# Substitutions in a nanobody against an XRE family transcriptional regulator from Haliangium ochraceum

Target sequence: MSRELATTIGNAVRDGRKAFGLTQEQAAERLDICVDYYGRVERGIAIPSVSMLRRLAVAFGLDGNVLLGLSDADLDTSA

Starting nanobody (VHH): DVQLQASGGGSVQAGGSLRLSCVASQNILSIEVMGWYRQVPGSQRERVALILDDRSAYAGSVEGRFTISRDNAKNSIYLQMNNLKPEDSAVYYCRAFVDGSYWGQGTQVTVSS

This is the structural model for those sequences.
């Protein structure tokens, strides 16, 4: 199981929420999910599905490479 | 599909001000997060400011100098840029965070020392 990826996702989600001054309860309410589950995502305990990851990115304006911990060197796509 | 049109760029001296506008082709009431990004040649677009309802978040390099605002009645967001610096020179893009990413056409900002 990718604990490092779960922690990376959780930290990015937490930073996104905090940047807007939202509590975890407010964030969970906006996403229509329970706050316990949301908290587990932020702590890197739960790994969101691809669909939920996209919802998190939309809800807090998160860039995909930030969410996944990718550097510019890892994203060398010249297409 | 959301079409975004950014405008208001130009050339100013350091210390000057500009106000950027971004008009959407559709009602933006259902779009929760919108924002401004900027890009210099050879770099990836970087986040400048985001707005969620009446909440805003800023890159550290612009905090205190730039203000993002939103007018749902005009389907627009704005970026008031004060105390501009040469390092603020870039092409500025607006973005809507919806199912898929939508970017506006860019507007050039050039700040001379």
């Amino acid at each position: 199981m990718s604990r490092e990826l779960a922690t990376t996702i959780g930290n990015a989600v937490r930073d996104g929420r905090k940047a807007f001054g939202l509590t975890q309860e407010q964030a969970a309410e906006r996403l229509d999910i329970c706050v316990d589950y949301y908290g587990r995502v932020e702590r890197g305990i739960a790994i969101p599905s691809v669909s939920m990851l996209r919802r998190l990115a939309v809800a807090f304006g998160l860039d995909g490479n930030v969410l996944l911990g990718l550097s510019d060197a890892d994203l060398d796509t010249s297409a | 599909d959301v079409q975004l049109q950014a405008s208001g760029g130009g050339s100013v001296q350091a210390g000057g001000s500009l106000r950027l506008s971004c008009v959407a082709s559709q009602n933006i009431l259902s779009i929760e997060v919108m924002g401004w990004y900027r890009q210099v040649p050879g770099s990836q677009r970087e986040r400048v400011a985001l707005i969620l309802d009446d909440r805003s978040a800023y890159a550290g390099s612009v905090e205190g100098r730039f203000t993002i605002s939103r007018d749902n009645a005009k389907n627009s967001i704005y970026l008031q840029m004060n105390n501009l610096k040469p390092e603020d020179s870039a092409v500025y893009y607006c973005r809507a965070f919806v199912d898929g990413s939508y970017w506006g056409q860019g507007t050039q900002v050039t700040v001379s020392s």

The site comprised two stretches of helix and loop on the target, one running from Ala19 to Arg30 and the other from Arg54 to Asp63, along with Asp72 and Leu75. In the starting model, the nanobody contacted the target through all three complementarity-determining regions (CDRs) and part of its framework. Residues are numbered sequentially along each chain, not by an antibody scheme. All structures were predicted, and every outcome was computed from them rather than measured.

## CDR1 and CDR2 around target Phe20

L50T, in CDR2, ranked level with the starting design, which remained the running best. Binder Leu50 had rested against target Phe20 and Gly61, whereas the smaller threonine reached only Phe20. The Gly61 contact therefore appeared dispensable at this position.

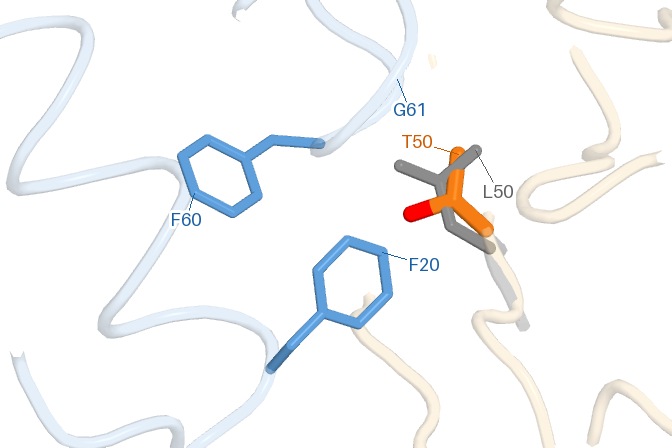
L50T near target Phe20, Phe60 and Gly61, with the old side chain in gray, the new one in orange and target residues in blue. Only one of the repeated predictions is pictured each time, with dashes for its possible hydrogen bonds; the discussion ignores those that don't recur across predictions.

The neighboring substitution I51L was predicted to be neutral and was not kept. Either side chain only grazed target Phe20. Elsewhere, binder Glu32 gained contact with target Val58, and binder Tyr37 lost its hydrogen bond to target Asp63, with no net effect.

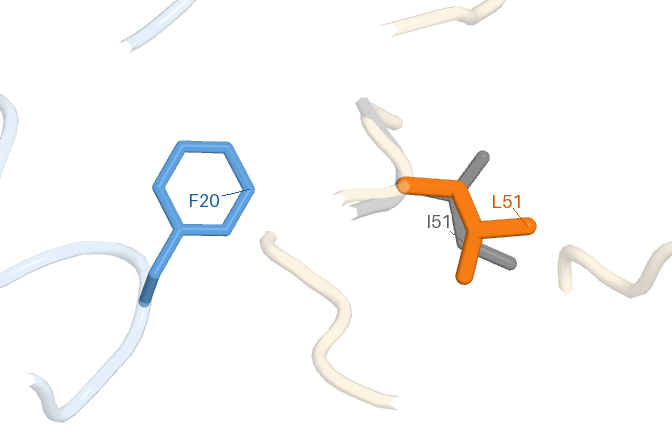
I51L beside target Phe20.

In CDR1, V33I ranked worse. Binder Val33 lay against target Phe60 and Gly61, and isoleucine extended this contact to Phe20 and Ala59. However, the salt bridge from binder Glu32 to target Arg30 was lost, as was the Tyr37 hydrogen bond. The extra bulk may have disturbed the surrounding fit.

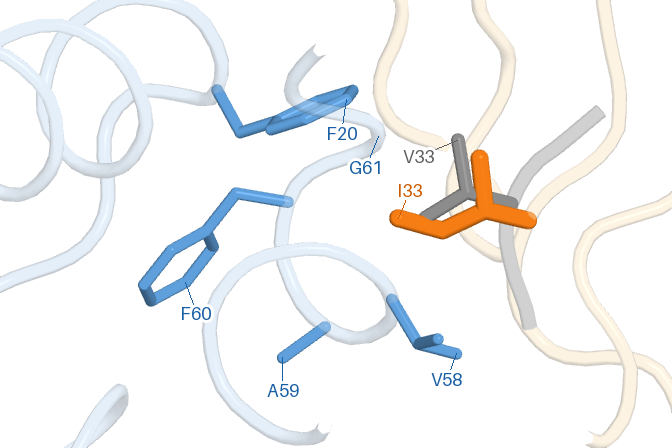
V33I among target Phe20, Val58, Ala59, Phe60 and Gly61.

R55L, in CDR2, was predicted to be deleterious. Binder Arg55 had hydrogen-bonded to the backbone of target Phe20 and Gly21 while lying against Phe20 and Leu22. Leucine kept the nonpolar contacts, but its side chain cannot form hydrogen bonds. Binder Phe97 gained contact with target Leu62, while the Glu32 salt bridge and the contact of binder Leu50 with target Gly61 disappeared. The cost could thus have arisen away from position 55.

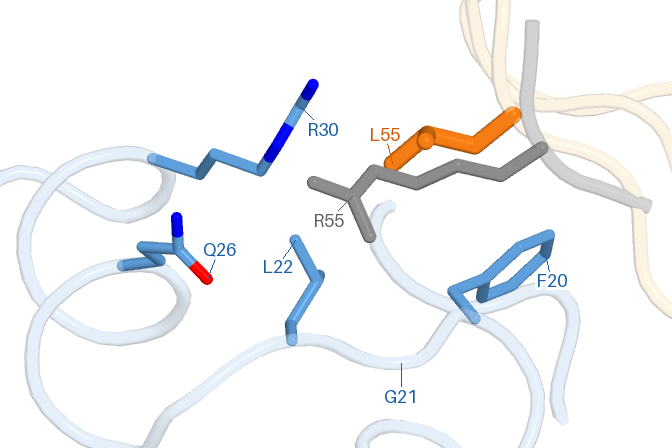
R55L with target Phe20, Gly21, Leu22, Gln26 and Arg30.

A57N ranked better and became the running best. Binder Ala57 had touched target Ala19 and Phe20, whereas asparagine touched only Ala19 and formed no new hydrogen bond. Binder Val33 now reached Phe20, so a small shift in packing may have contributed.

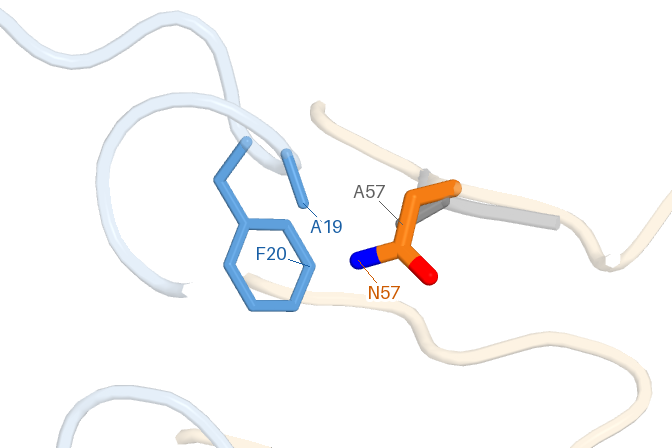
A57N next to target Ala19 and Phe20.

On this background, L52E was predicted to be very harmful. Binder Leu52 had been seated against target Phe20 and Arg30, but the mutant could not be placed on the target with confidence. Although glutamate might in principle pair with arginine, it probably made a poor replacement for a compact hydrophobic side chain beside the aromatic ring.

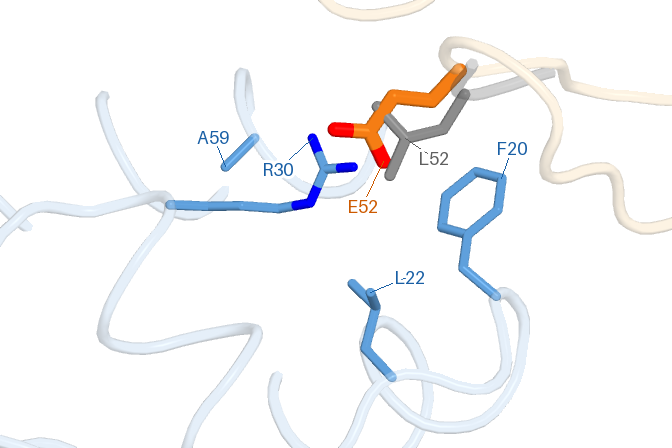
L52E, laid onto the earlier design's pose, with target Phe20, Leu22, Arg30 and Ala59.

R55Y also ranked far worse than the running best. Tyrosine preserved the contacts with target Phe20 and Leu22, removed a positive charge close to target Arg30, and exchanged the backbone hydrogen bonds for a bond to target Gln26. These changes did not readily explain so large a penalty, although the rigid ring may have fitted poorly.

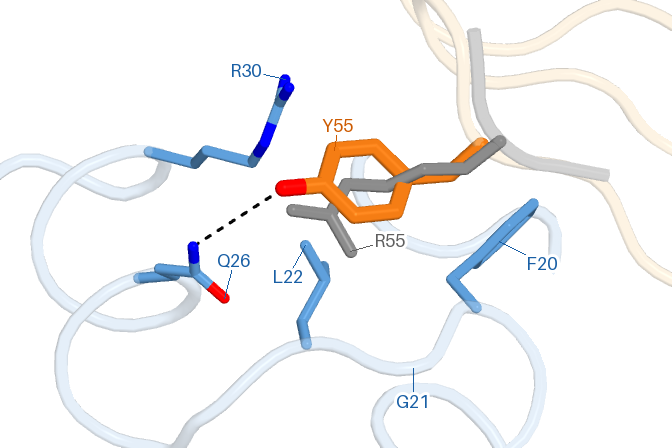
R55Y with target Phe20, Gly21, Leu22, Gln26 and Arg30.

The I51R mutant ranked worse. Like isoleucine, arginine hardly met target Phe20, and binder Asp99 even gained a backbone hydrogen bond to target Arg54, so the contacts did not account for the result. Position 51 usually points into a nanobody's own fold, which could explain why it accepted leucine but not a charged residue.

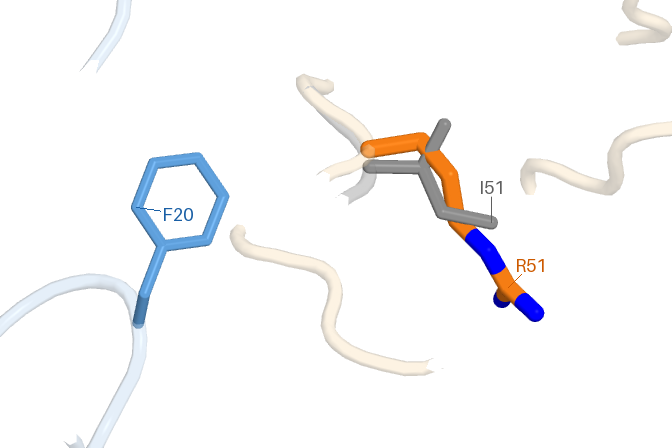
I51R beside target Phe20.

## The CDR loops at target Arg30, Arg54 and Val58

I31S, in CDR1, was predicted to be beneficial, making I31S/A57N the running best. Binder Ile31 had no consistent contact with the target, and serine only brushed target Arg30. Binder Phe97 gained contact with target Val58, while Glu32 lost its salt bridge to Arg30. Replacing an unused hydrophobic side chain with a small polar one may have let the loops settle differently.

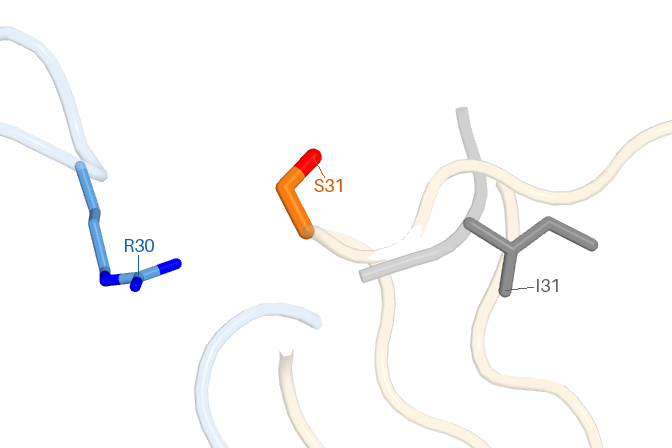
I31S near target Arg30, with the old binder laid onto the new pose.

In CDR3, F97G ranked far worse. The ring of binder Phe97 had covered target Val58 and Gly61, and without it the prediction gave no reliable binding arrangement. Glycine removes the side chain and also loosens the backbone, but the result was consistent with the ring acting as an anchor.

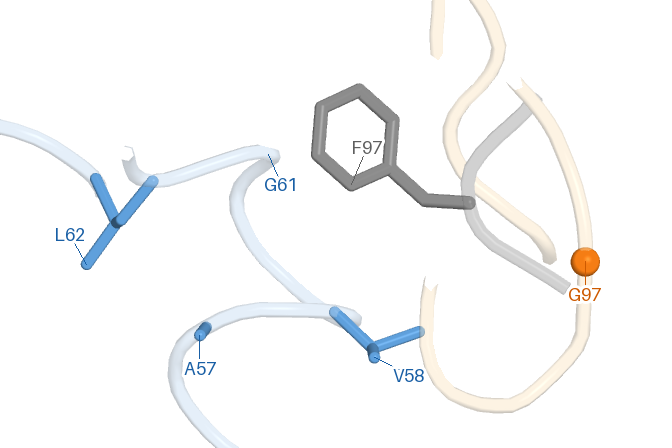
F97G opposite target Ala57, Val58, Gly61 and Leu62.

R55L, now made on I31S/A57N, was predicted to be harmless, and the running best was unchanged. Leucine again kept the contacts with target Phe20 and Leu22 and gave up the backbone hydrogen bonds. It also removed the positive charge near target Arg30, and binder Asn57 gained contact with Phe20. This background already lacked the Glu32 salt bridge, which may explain why the earlier penalty did not recur.

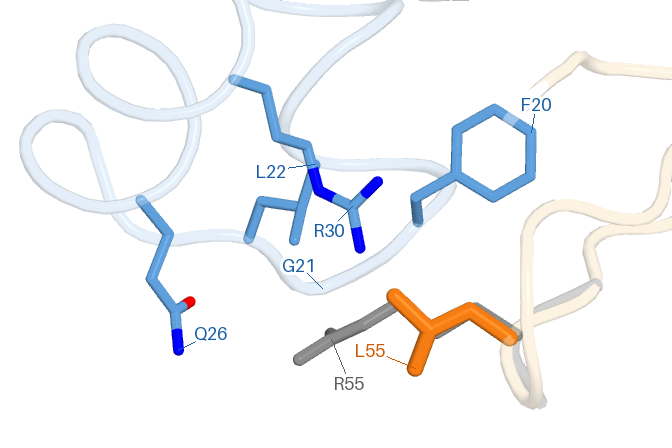
R55L on the I31S/A57N background, with target Phe20, Gly21, Leu22, Gln26 and Arg30.

D99Q left the ranking essentially unchanged and was not adopted. Binder Asp99 had engaged target Arg54 through both a salt bridge and a backbone hydrogen bond, and glutamine retained only the latter. The charge pair apparently added little, as is common where water competes for charged groups.

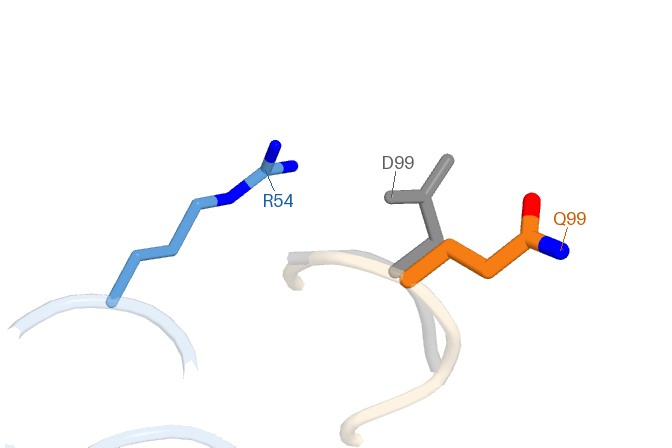
D99Q beside target Arg54.

E32N was predicted to be helpful and was carried forward, giving I31S/E32N/A57N. By this stage binder Glu32 had no persistent contact with the target, and asparagine made none either. The contacts therefore did not explain the gain, which might reflect removal of an unpaired charge or a change in the shape of CDR1.

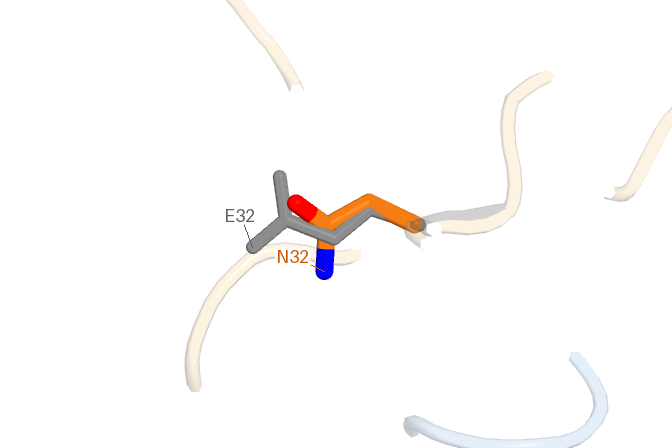
E32N, with no target residue close enough to be drawn.

The F97T mutant ranked far below this running best. Threonine still touched target Val58 and hydrogen-bonded to its backbone, and binder Arg95 gained a hydrogen bond to the backbone of target Gly61. However, position 97 no longer covered Gly61. Together with F97G, this suggested a need for a broad nonpolar surface that added hydrogen bonds could not replace.

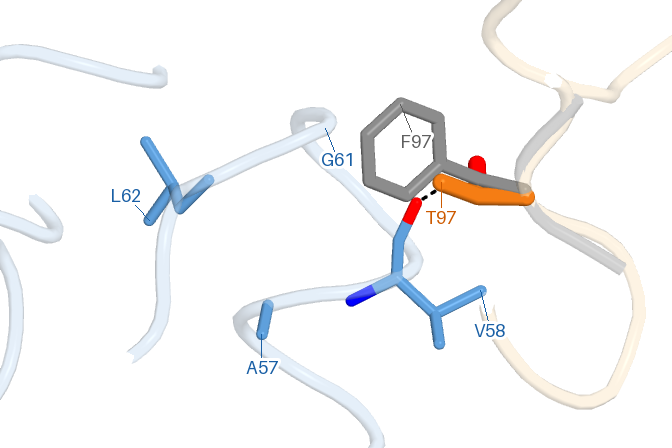
F97T opposite target Ala57, Val58, Gly61 and Leu62.

## CDR2 and CDR1 beside target Phe20 and Arg30

S56T, in CDR2, was predicted to be deleterious. Serine and threonine both made only glancing contact with target Ala19 and Phe20, leaving the result unexplained by the interface. The branched side chain may have suited the loop's conformation less well.

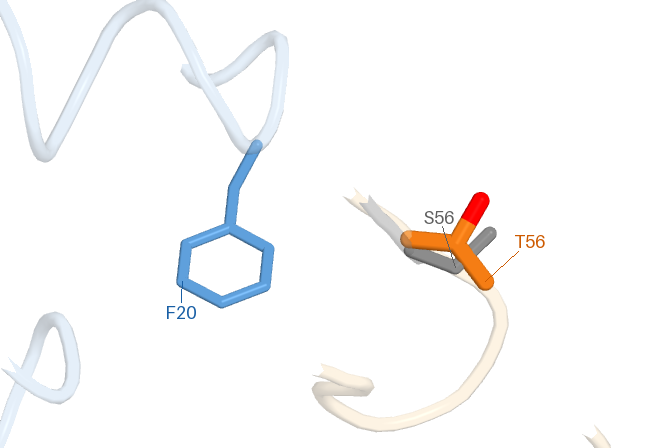
S56T near target Phe20.

L52Y ranked far worse. Tyrosine lay against target Phe20 and Arg30, as leucine had, but binder Asp53 lost its salt bridge to Arg30, and binder Arg55 no longer sat near that residue. The larger ring may have pushed Arg30 and CDR2 apart. Taken with L52E, this pointed to a space suited to a medium-sized aliphatic side chain.

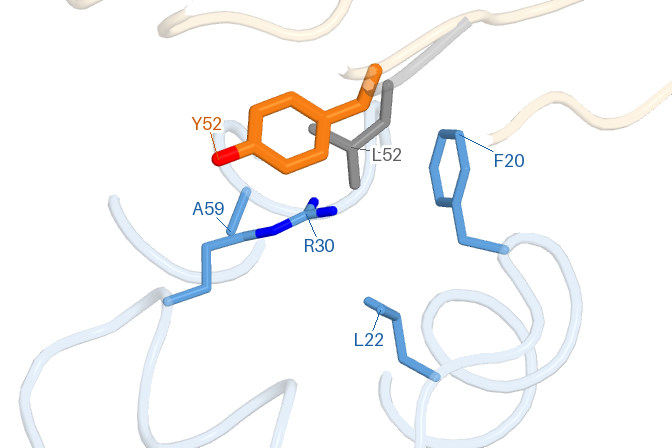
L52Y with target Phe20, Leu22, Arg30 and Ala59.

When repeated on I31S/E32N/A57N, V33I was again predicted to be harmful. Valine already reached target Phe20, Phe60 and Gly61, and isoleucine contacted the same residues. Binder Ser31 gained a backbone hydrogen bond to target Arg30, but the Asp53 salt bridge was lost and Arg55 was no longer close to Arg30. In both backgrounds, then, isoleucine came with the loss of a salt bridge to Arg30, suggesting little spare room at position 33.

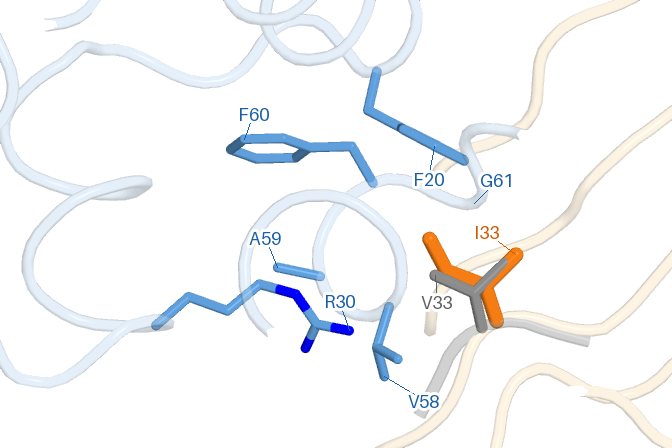
V33I on the I31S/E32N/A57N background, with target Phe20, Arg30, Val58, Ala59, Phe60 and Gly61.

## The overall interface

The best design overall was I31S/E32N/A57N. It ranked far better than the starting nanobody, and its interface was predicted with confidence.

Final sequence: DVQLQASGGGSVQAGGSLRLSCVASQNILSSNVMGWYRQVPGSQRERVALILDDRSNYAGSVEGRFTISRDNAKNSIYLQMNNLKPEDSAVYYCRAFVDGSYWGQGTQVTVSS

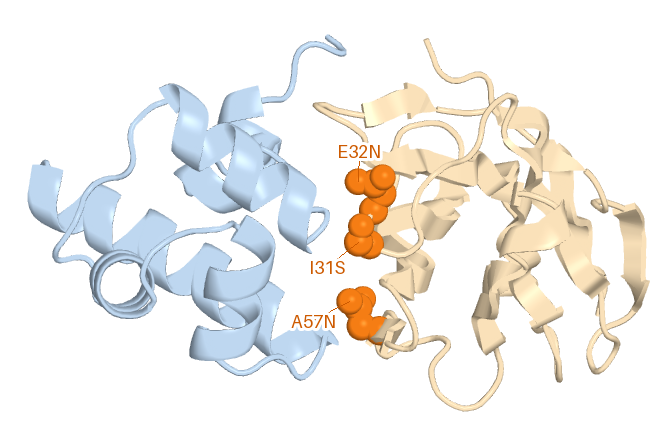
The final complex, with the target in pale blue, the binder in pale orange and the side chains that differ from the start as orange spheres.

The predictions favored a closely fitted nonpolar cover over target Phe20, Val58, Phe60 and Gly61. Binder positions 33, 52 and 97 appeared to carry it, with a small valine at 33, an aliphatic leucine at 52 and a broad phenylalanine ring at 97. Around this core, binder Asp53 paired with target Arg30, and mutants that lost this salt bridge ranked worse, although Asp53 itself was never varied. Binder Arg95 paired with target Asp63 and binder Gln44 touched target Asp72, but neither was tested.

At the margins, the predictions favored small polar side chains: serine at binder positions 31 and 56, and asparagine at 32 and 57. They tolerated threonine at 50, leucine at 51 and glutamine at 99, while leucine could replace Arg55 only in the later background. The changes they disfavored were extra bulk at 33 or 56, charge at 51 or 52, tyrosine at 52 or 55, and a small residue at 97.